# Minibinder variants against a Methylophaga globin

The target is a protozoan/cyanobacterial globin family protein from Methylophaga.

Target sequence: MQQTANQHRVSFYEQIGGAEGVNKLVNTFCDLLETTEEGKPVFLLHLRGHGMAHARVEQFNFFTGFLGGPRLYAEKWGHSNVREIHAHVEIDEIASQAWLTCMSMAMDKLAYSPTLKQQLMQNFTDMAGLLQQQSQQA

Starting binder, the initial reference: SSDALAEAREQFAEFFRAELADELRARARRTRSRRLRRAFREQLAAVREMTPQELMELFALLQGFVFFGLGPPPDMSDEEFVRMVSEFIEERRQ

Computed backbone of the complex, before any changes:
Amino acid sequence: MQQTANQHRVSFYEQIGGAEGVNKLVNTFCDLLETTEEGKPVFLLHLRGHGMAHARVEQFNFFTGFLGGPRLYAEKWGHSNVREIHAHVEIDEIASQAWLTCMSMAMDKLAYSPTLKQQLMQNFTDMAGLLQQQSQQA
Amino acid sequence: SSDALAEAREQFAEFFRAELADELRARARRTRSRRLRRAFREQLAAVREMTPQELMELFALLQGFVFFGLGPPPDMSDEEFVRMVSEFIEERRQ
Repeated sequence: MQQTANQHRVSFYEQIGGAEGVNKLVNTFCDLLETTEEGKPVFLLHLRGHGMAHARVEQFNFFTGFLGGPRLYAEKWGHSNVREIHAHVEIDEIASQAWLTCMSMAMDKLAYSPTLKQQLMQNFTDMAGLLQQQSQQA
Repeated sequence: SSDALAEAREQFAEFFRAELADELRARARRTRSRRLRRAFREQLAAVREMTPQELMELFALLQGFVFFGLGPPPDMSDEEFVRMVSEFIEERRQ
């Protein structure tokens, strides 16, 4: 019979449906970035960068690892000055909030349970806070 | 209320530890600079002892924009890599 106890060992990756689930989340999220006013600050960053087709691939690979799935991204370190990229691509609070807002909207569109959504949004919010802390206190 | 969150954070921190250690070893192997090779080896030792919280903070510093889908990052020279990681370590000393 179904064992419901001890679910803490199931990764978020498995909870959202593995690779197919990550793909649905990322594409729903990226569609919202492209089509909503809420997403515009992040969408504009991608237009000035490598574009949305590239962004979808990068988000899929990162979320797969970030949520506890297998490593899929072959090159993580690039070949240029990371400090220069940080200075060029400004990830301020407006962009961070837009990102989180669209991610929340994506989870609503995909009908995530309130508990799953809360846990994932806390995880994303904690990371966004660390990123802002590092960029401003350096 | 969030054993799952703590576990997920530790799991990603350990993933990043392994990736960073591989990168430090690769840079140490390929550099012709005795000074840089020594620095990479010292940083490798430090990374092996970092807490999960320190690893997440270092991830944010080195690759944070990847979280927003803005990667891949441009190349980082050995000198810049050593400088960024060394500054991170120094900033955590009281």

Every structure and every effect on binding described here is computed rather than measured.

## The binder's helices and aromatic loop

How does E19W+F67Y compare with the reference?

Prediction: Predicted affinity is far lower. In the reference, binder E19 in helix 1 forms a salt bridge with target R71, while the loop residue F67 nestles among target F62, F66, W99, F124, M127 and L131. The variant cannot be placed reliably. Losing the charge, adding a hydroxyl to a greasy pocket, or both could be responsible.

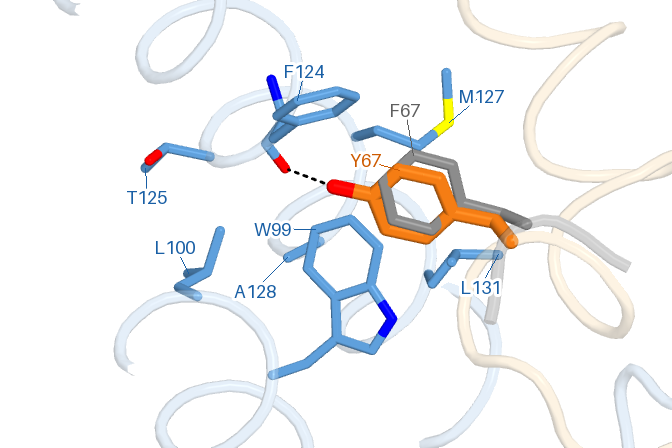
F67Y near target W99, F124, M127 and L131, with the old side chain gray, the new one orange and target residues blue. Here and below, any dashes link polar atoms that lie close in one sampled model; some don't hold up in repeat predictions, and the text doesn't count them.

What follows from E23W+A60Y?

Prediction: This design is expected to be a much weaker binder. Binder E23 in helix 1 originally rests against target W77, and A60 in helix 3 against target L130 and L131. No dependable complex emerges with the two large rings, so crowding is only a possible explanation.

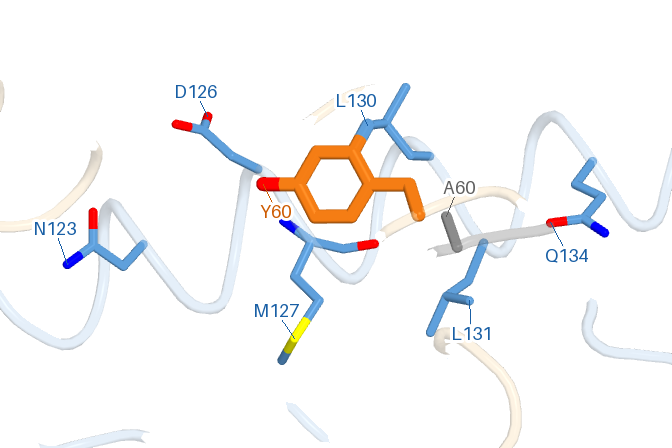
A60Y beside target M127, L130 and L131.

What does F68Q do on its own?

Prediction: It comes out far behind in the prediction. The binder's F68 reaches from the loop to target I91, S96, W99 and L131. Where glutamine would sit is uncertain, but a polar amide probably makes a poor substitute for a ring in this largely hydrophobic pocket.

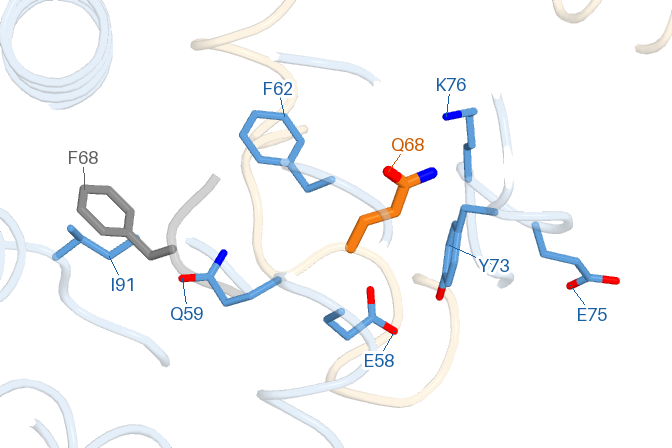
F68Q, laid onto the reference pose, with target Q59, F62 and I91.

## Along helix 1

How does the design with R9N+Q11I fare?

Prediction: It is predicted to bind worse. Binder R9 has no steady partner, and Q11 only grazes target G68. Their replacements also make little contact, N9 with target N123 and I11 with target R9, F12 and L67. Elsewhere, binder E10 gains a salt bridge to target R9, while binder P74 leaves target I85. These changes do not clearly explain the decline.

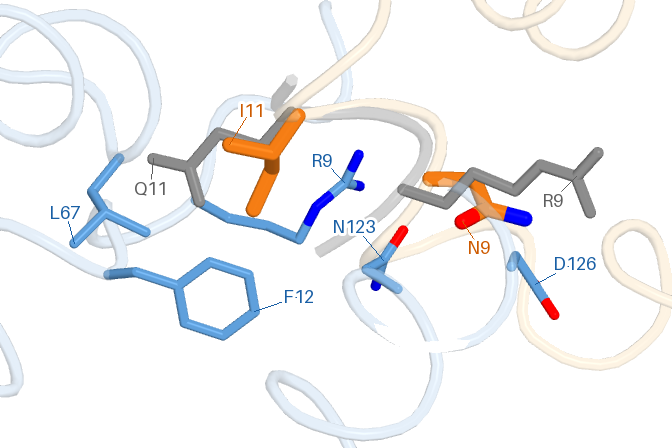
R9N+Q11I, with the old binder laid onto the new pose, near target R9, F12, L67 and N123.

What is the effect of E19P?

Prediction: Predicted affinity is about the same, and the reference stays. Proline gives up the salt bridge to target R71 but still lies against that residue and reaches target E75. Binder F15 also gains contact with target F62 and F66. The salt bridge appears dispensable here, or else the new packing offsets its loss.

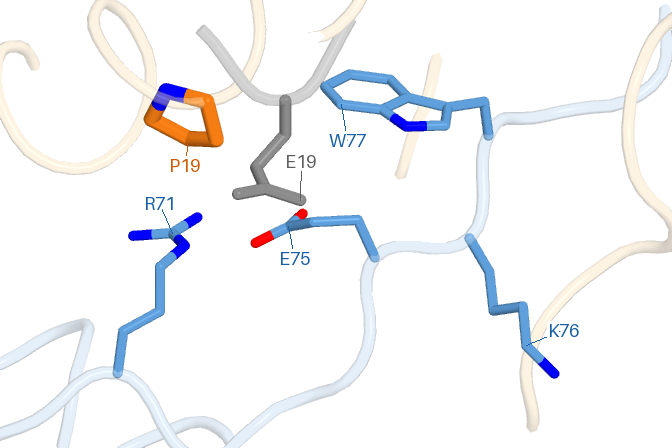
E19P with target R71, E75, K76 and W77.

## The loop and the target's hydrophobic pocket

Where does F12Y+F67I rank?

Prediction: The pair is predicted to bind far worse. In the reference, binder F12 in helix 1 meets target F62, G65 and F66, and binder F67 shares both of those rings. The variant has no trustworthy placement. Either an added hydroxyl or a smaller, branched side chain could disturb this aromatic cluster.

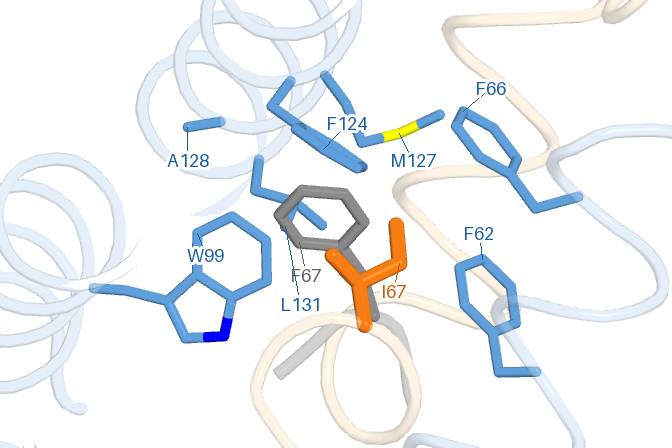
F67I among target F62, F66, W99 and F124.

And how does F67Y+D75S compare?

Prediction: Predicted affinity is lower. Binder Y67 stays in the pocket and hydrogen-bonds to the backbone of target F124, but the pose shifts, and the backbone bond to target Q59 and contact with target F66 disappear. Farther along the loop, S75 loses the hydrogen bonds that D75 makes with target H79. Either mutation could account for the cost.

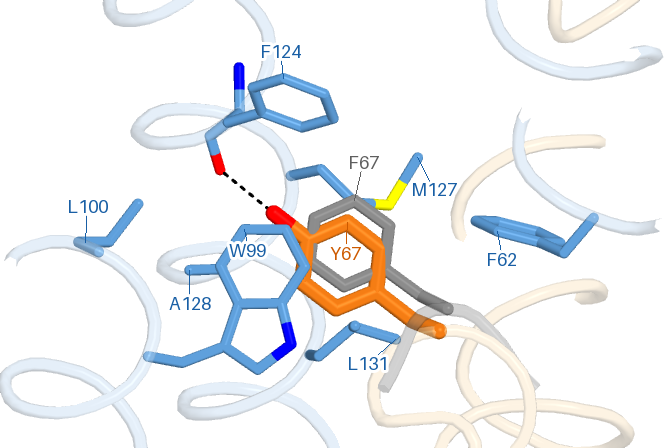
F67Y surrounded by target F62, W99, F124 and A128.

What happens with F68Y?

Prediction: This design comes out ahead in the prediction and becomes the reference. Tyrosine preserves the ring's contacts with target I91, S96, W99 and L131 and adds a hydrogen bond to S96. Unlike glutamine, it supplies a polar group while retaining a large hydrophobic surface, which probably explains the difference.

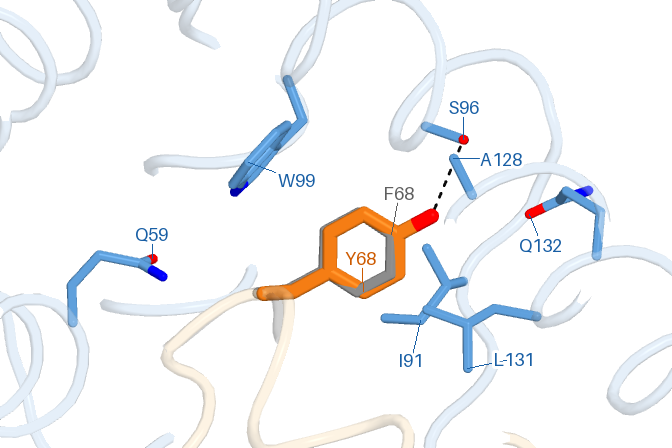
F68Y with target I91, S96, W99 and L131.

With Y68 carried forward, what does V66M+G69R do?

Prediction: A much weaker binder is expected. In the reference loop, V66 touches target F62, and G69 skims target H46, A55, E58 and Q59. The new arrangement is unresolved. Arginine may need room that glycine does not, although the longer methionine could also interfere.

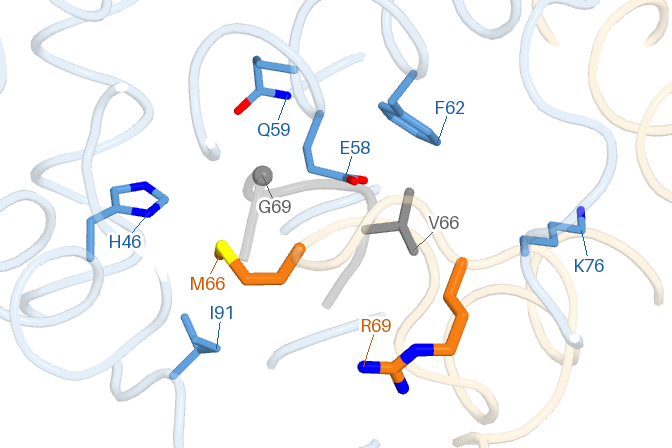
V66M+G69R, laid onto the reference pose, near target H46, E58, Q59 and F62.

How does F67M+P72Q fare?

Prediction: It falls far behind in the prediction. Binder F67 fills the pocket lined by target F62, W99 and F124, whereas P72 only brushes target H50 and H54. With no reliable model of the variant complex, lost aromatic packing and a loosened loop are both plausible causes.

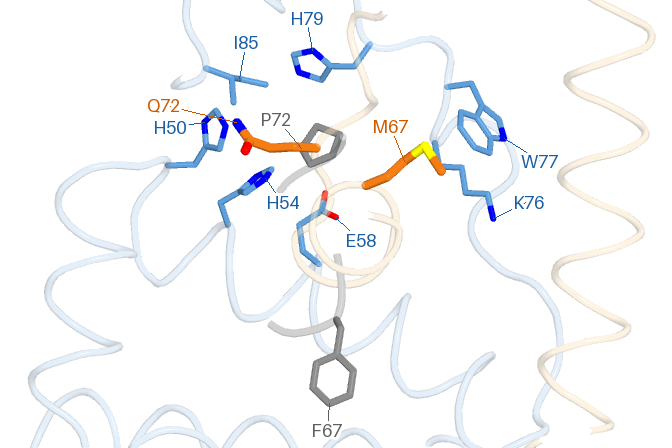
F67M+P72Q, laid onto the reference pose, with target H50, H54, W77 and H79.

What is expected of P73A+F81N?

Prediction: Predicted affinity is much lower. Neither binder position, 73 in the loop or 81 in helix 4, holds a steady target contact before or after, so the contacts do not explain this. The original residues may help maintain the binder's own shape.

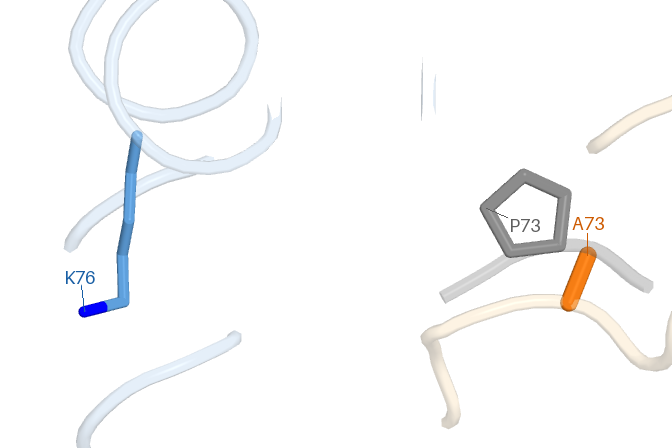
P73A near target K76.

Where does E23N+F67A stand?

Prediction: It is predicted to bind far worse. Binder E23 has no lasting contact in this reference, while F67 is enclosed by hydrophobic target residues, including W99, F124 and M127. The variant finds no convincing pose. Emptying that pocket is the likelier cause, though the mutations are not tested separately.

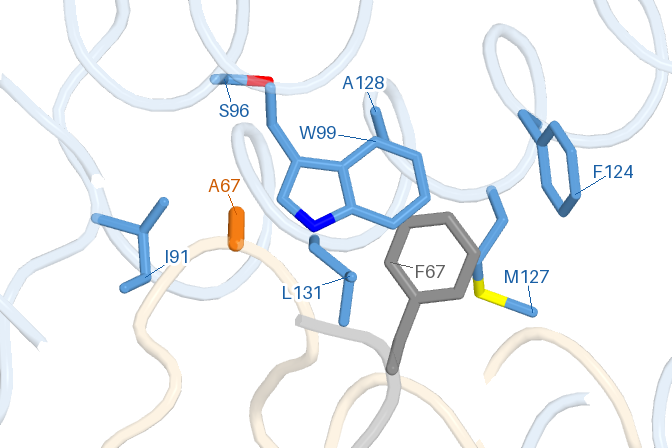
F67A, laid onto the reference pose, with target W99, F124, M127 and L131.

## Helix 3 and the surrounding contacts

What results from Q63M+Y68M?

Prediction: Predicted affinity is higher, and this design becomes the reference. In helix 3, binder Q63 lacks a steady partner, whereas M63 lies against target K76 and W77. Binder M68 loses tyrosine's hydrogen bond to target S96 but retains contact with target I91, W99 and L131, and its backbone bonds to W99. The pose shifts, bringing helix 1 against target Q118 and Q119. Flexible hydrophobic side chains may suit this arrangement, but neither mutation can take sole credit.

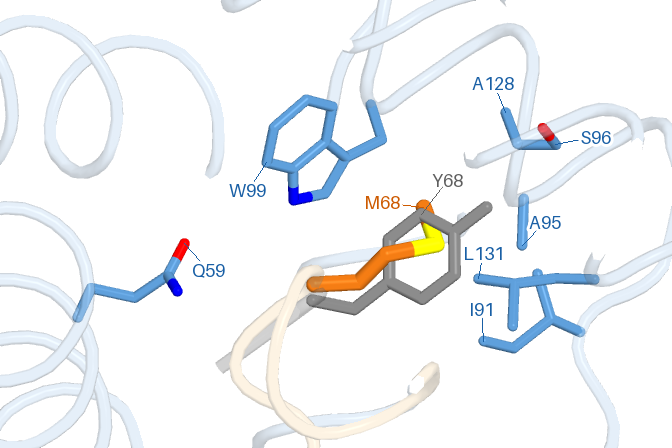
Y68M beside target I91, S96, W99 and L131.

With both methionines in place, how does L5D+L62Y compare?

Prediction: The two designs are roughly level in the prediction, so the reference is unchanged. Binder L5 in helix 1 leans on target Q118 and Q119, which D5 scarcely reaches. In helix 3, Y62 loses leucine's contact with target W77. New contacts elsewhere, including binder F59 with target M127, may compensate.

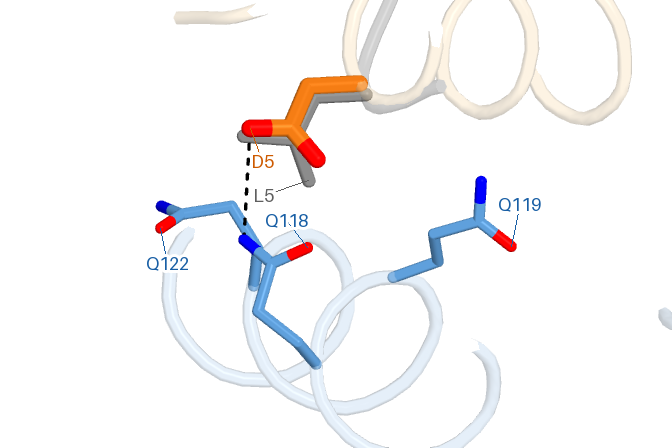
L5D near target Q118, Q119 and Q122.

What does P72W do in the loop?

Prediction: This design is expected to be a far weaker binder. Binder P72 now touches target V82, whereas tryptophan meets target Y73 instead. Binder E23 and M63 both lose contact with target W77. Exchanging a compact, rigid proline for a bulky ring may reshape the loop and disturb packing beyond it.

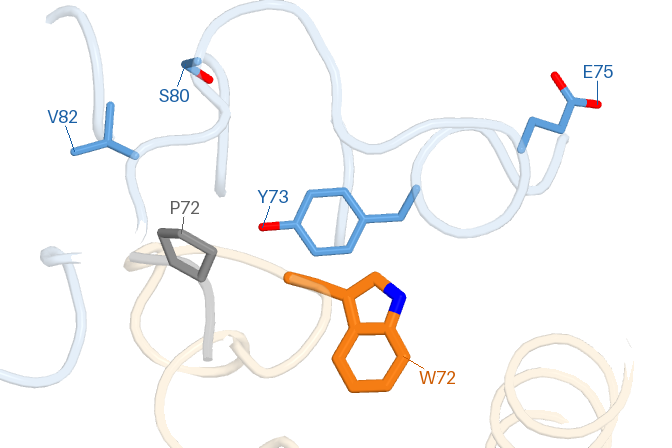
P72W with target Y73, E75, S80 and V82.

How does M56K+M63Q rank?

Prediction: It is predicted to bind better and takes over as the reference. In helix 3, binder M56 simply rests against target D126 and L130. K56 forms a salt bridge with target D126 and a hydrogen bond with target N123, while touching target M127 and L130. Lysine's hydrocarbon stem and charged tip seem suited to this mixed surface. The restored Q63 keeps contact with target K76 and W77 and adds a hydrogen bond to the K76 backbone, so both mutations may contribute.

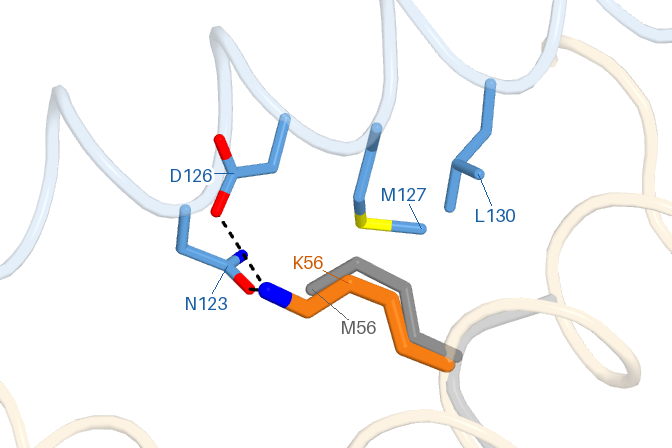
M56K beside target N123, D126, M127 and L130.

## Contacts around target F12, F62 and F66

With K56, Q63 and M68 carried forward, what does Q11N do?

Prediction: Predicted affinity is far lower. In this reference, binder Q11 in helix 1 lies against target S11 and F12 and hydrogen-bonds to the latter's backbone. N11 holds none of these contacts, probably because its amide sits on a stem one carbon shorter. Salt bridges from binder E14 to target R9 and binder E19 to target K76 also disappear.

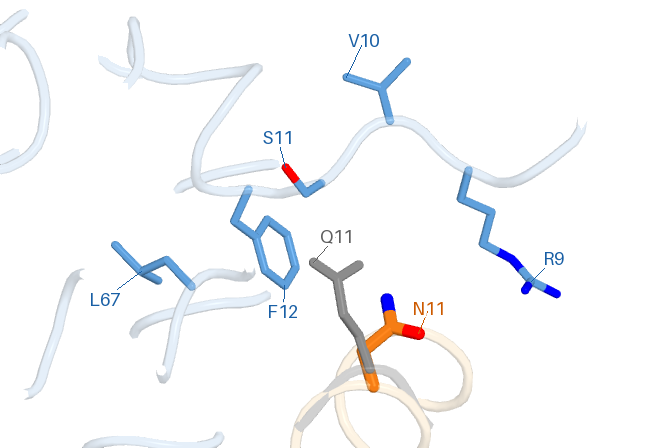
Q11N near target R9, S11 and F12.

What is the outcome of F16S+V66L?

Prediction: The design comes out far behind in the prediction. Binder F16 in helix 1 spans target F66 and M127, and serine keeps neither contact. In the loop, L66 touches target F62 and Y73 just as valine does. Loss of the ring is the more evident explanation, though a cost from leucine cannot be excluded.

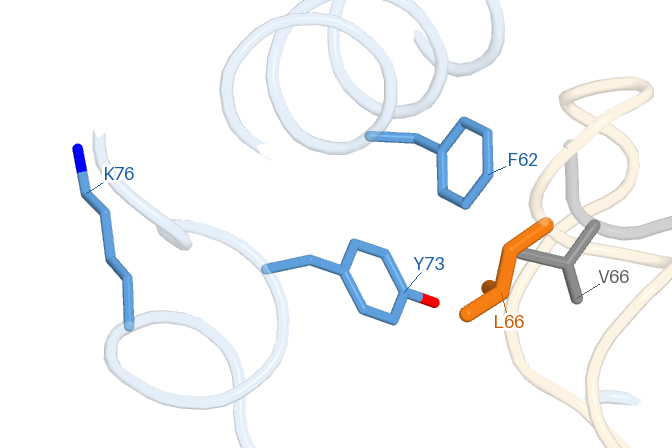
V66L with target F62, Y73 and K76.

## The whole interface

The best design overall is the reference produced by M56K+M63Q. It differs from the start by M56K+F68M and is predicted to bind far better.

Its sequence: SSDALAEAREQFAEFFRAELADELRARARRTRSRRLRRAFREQLAAVREMTPQELKELFALLQGFVFMGLGPPPDMSDEEFVRMVSEFIEERRQ

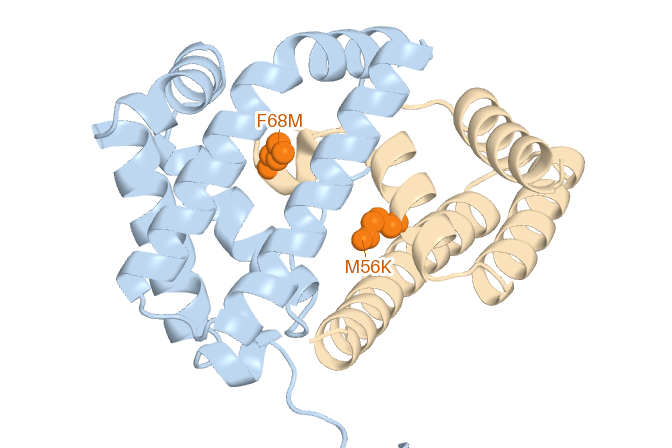
The final complex, with the target pale blue, the binder pale orange and the side chains that differ from the start as orange spheres.

The predictions favor a hydrophobic binder loop supported by helices 1 and 3. Position 67 is best left as phenylalanine, against target F62, F124, M127 and L131. Every design replacing it falls behind, although each carries a second mutation. Position 68, beside target S96 and W99, favors a substantial hydrophobic side chain: tyrosine improves on phenylalanine, and methionine serves in the best design.

On helix 1, the modelled interface rests on binder F12, F15 and F16 around target F66, with Q11 long enough to reach the target backbone. On helix 3, the favored combination is lysine at 56, facing target D126, and glutamine at 63, beside target K76 and W77.

The predictions argue against glutamine at binder position 68, asparagine at 11 and tryptophan at 72. With less certainty, because the evidence comes from paired mutations, they also discourage adding bulk at 60 or 69, removing the ring at 16, and replacing P73 and F81 together.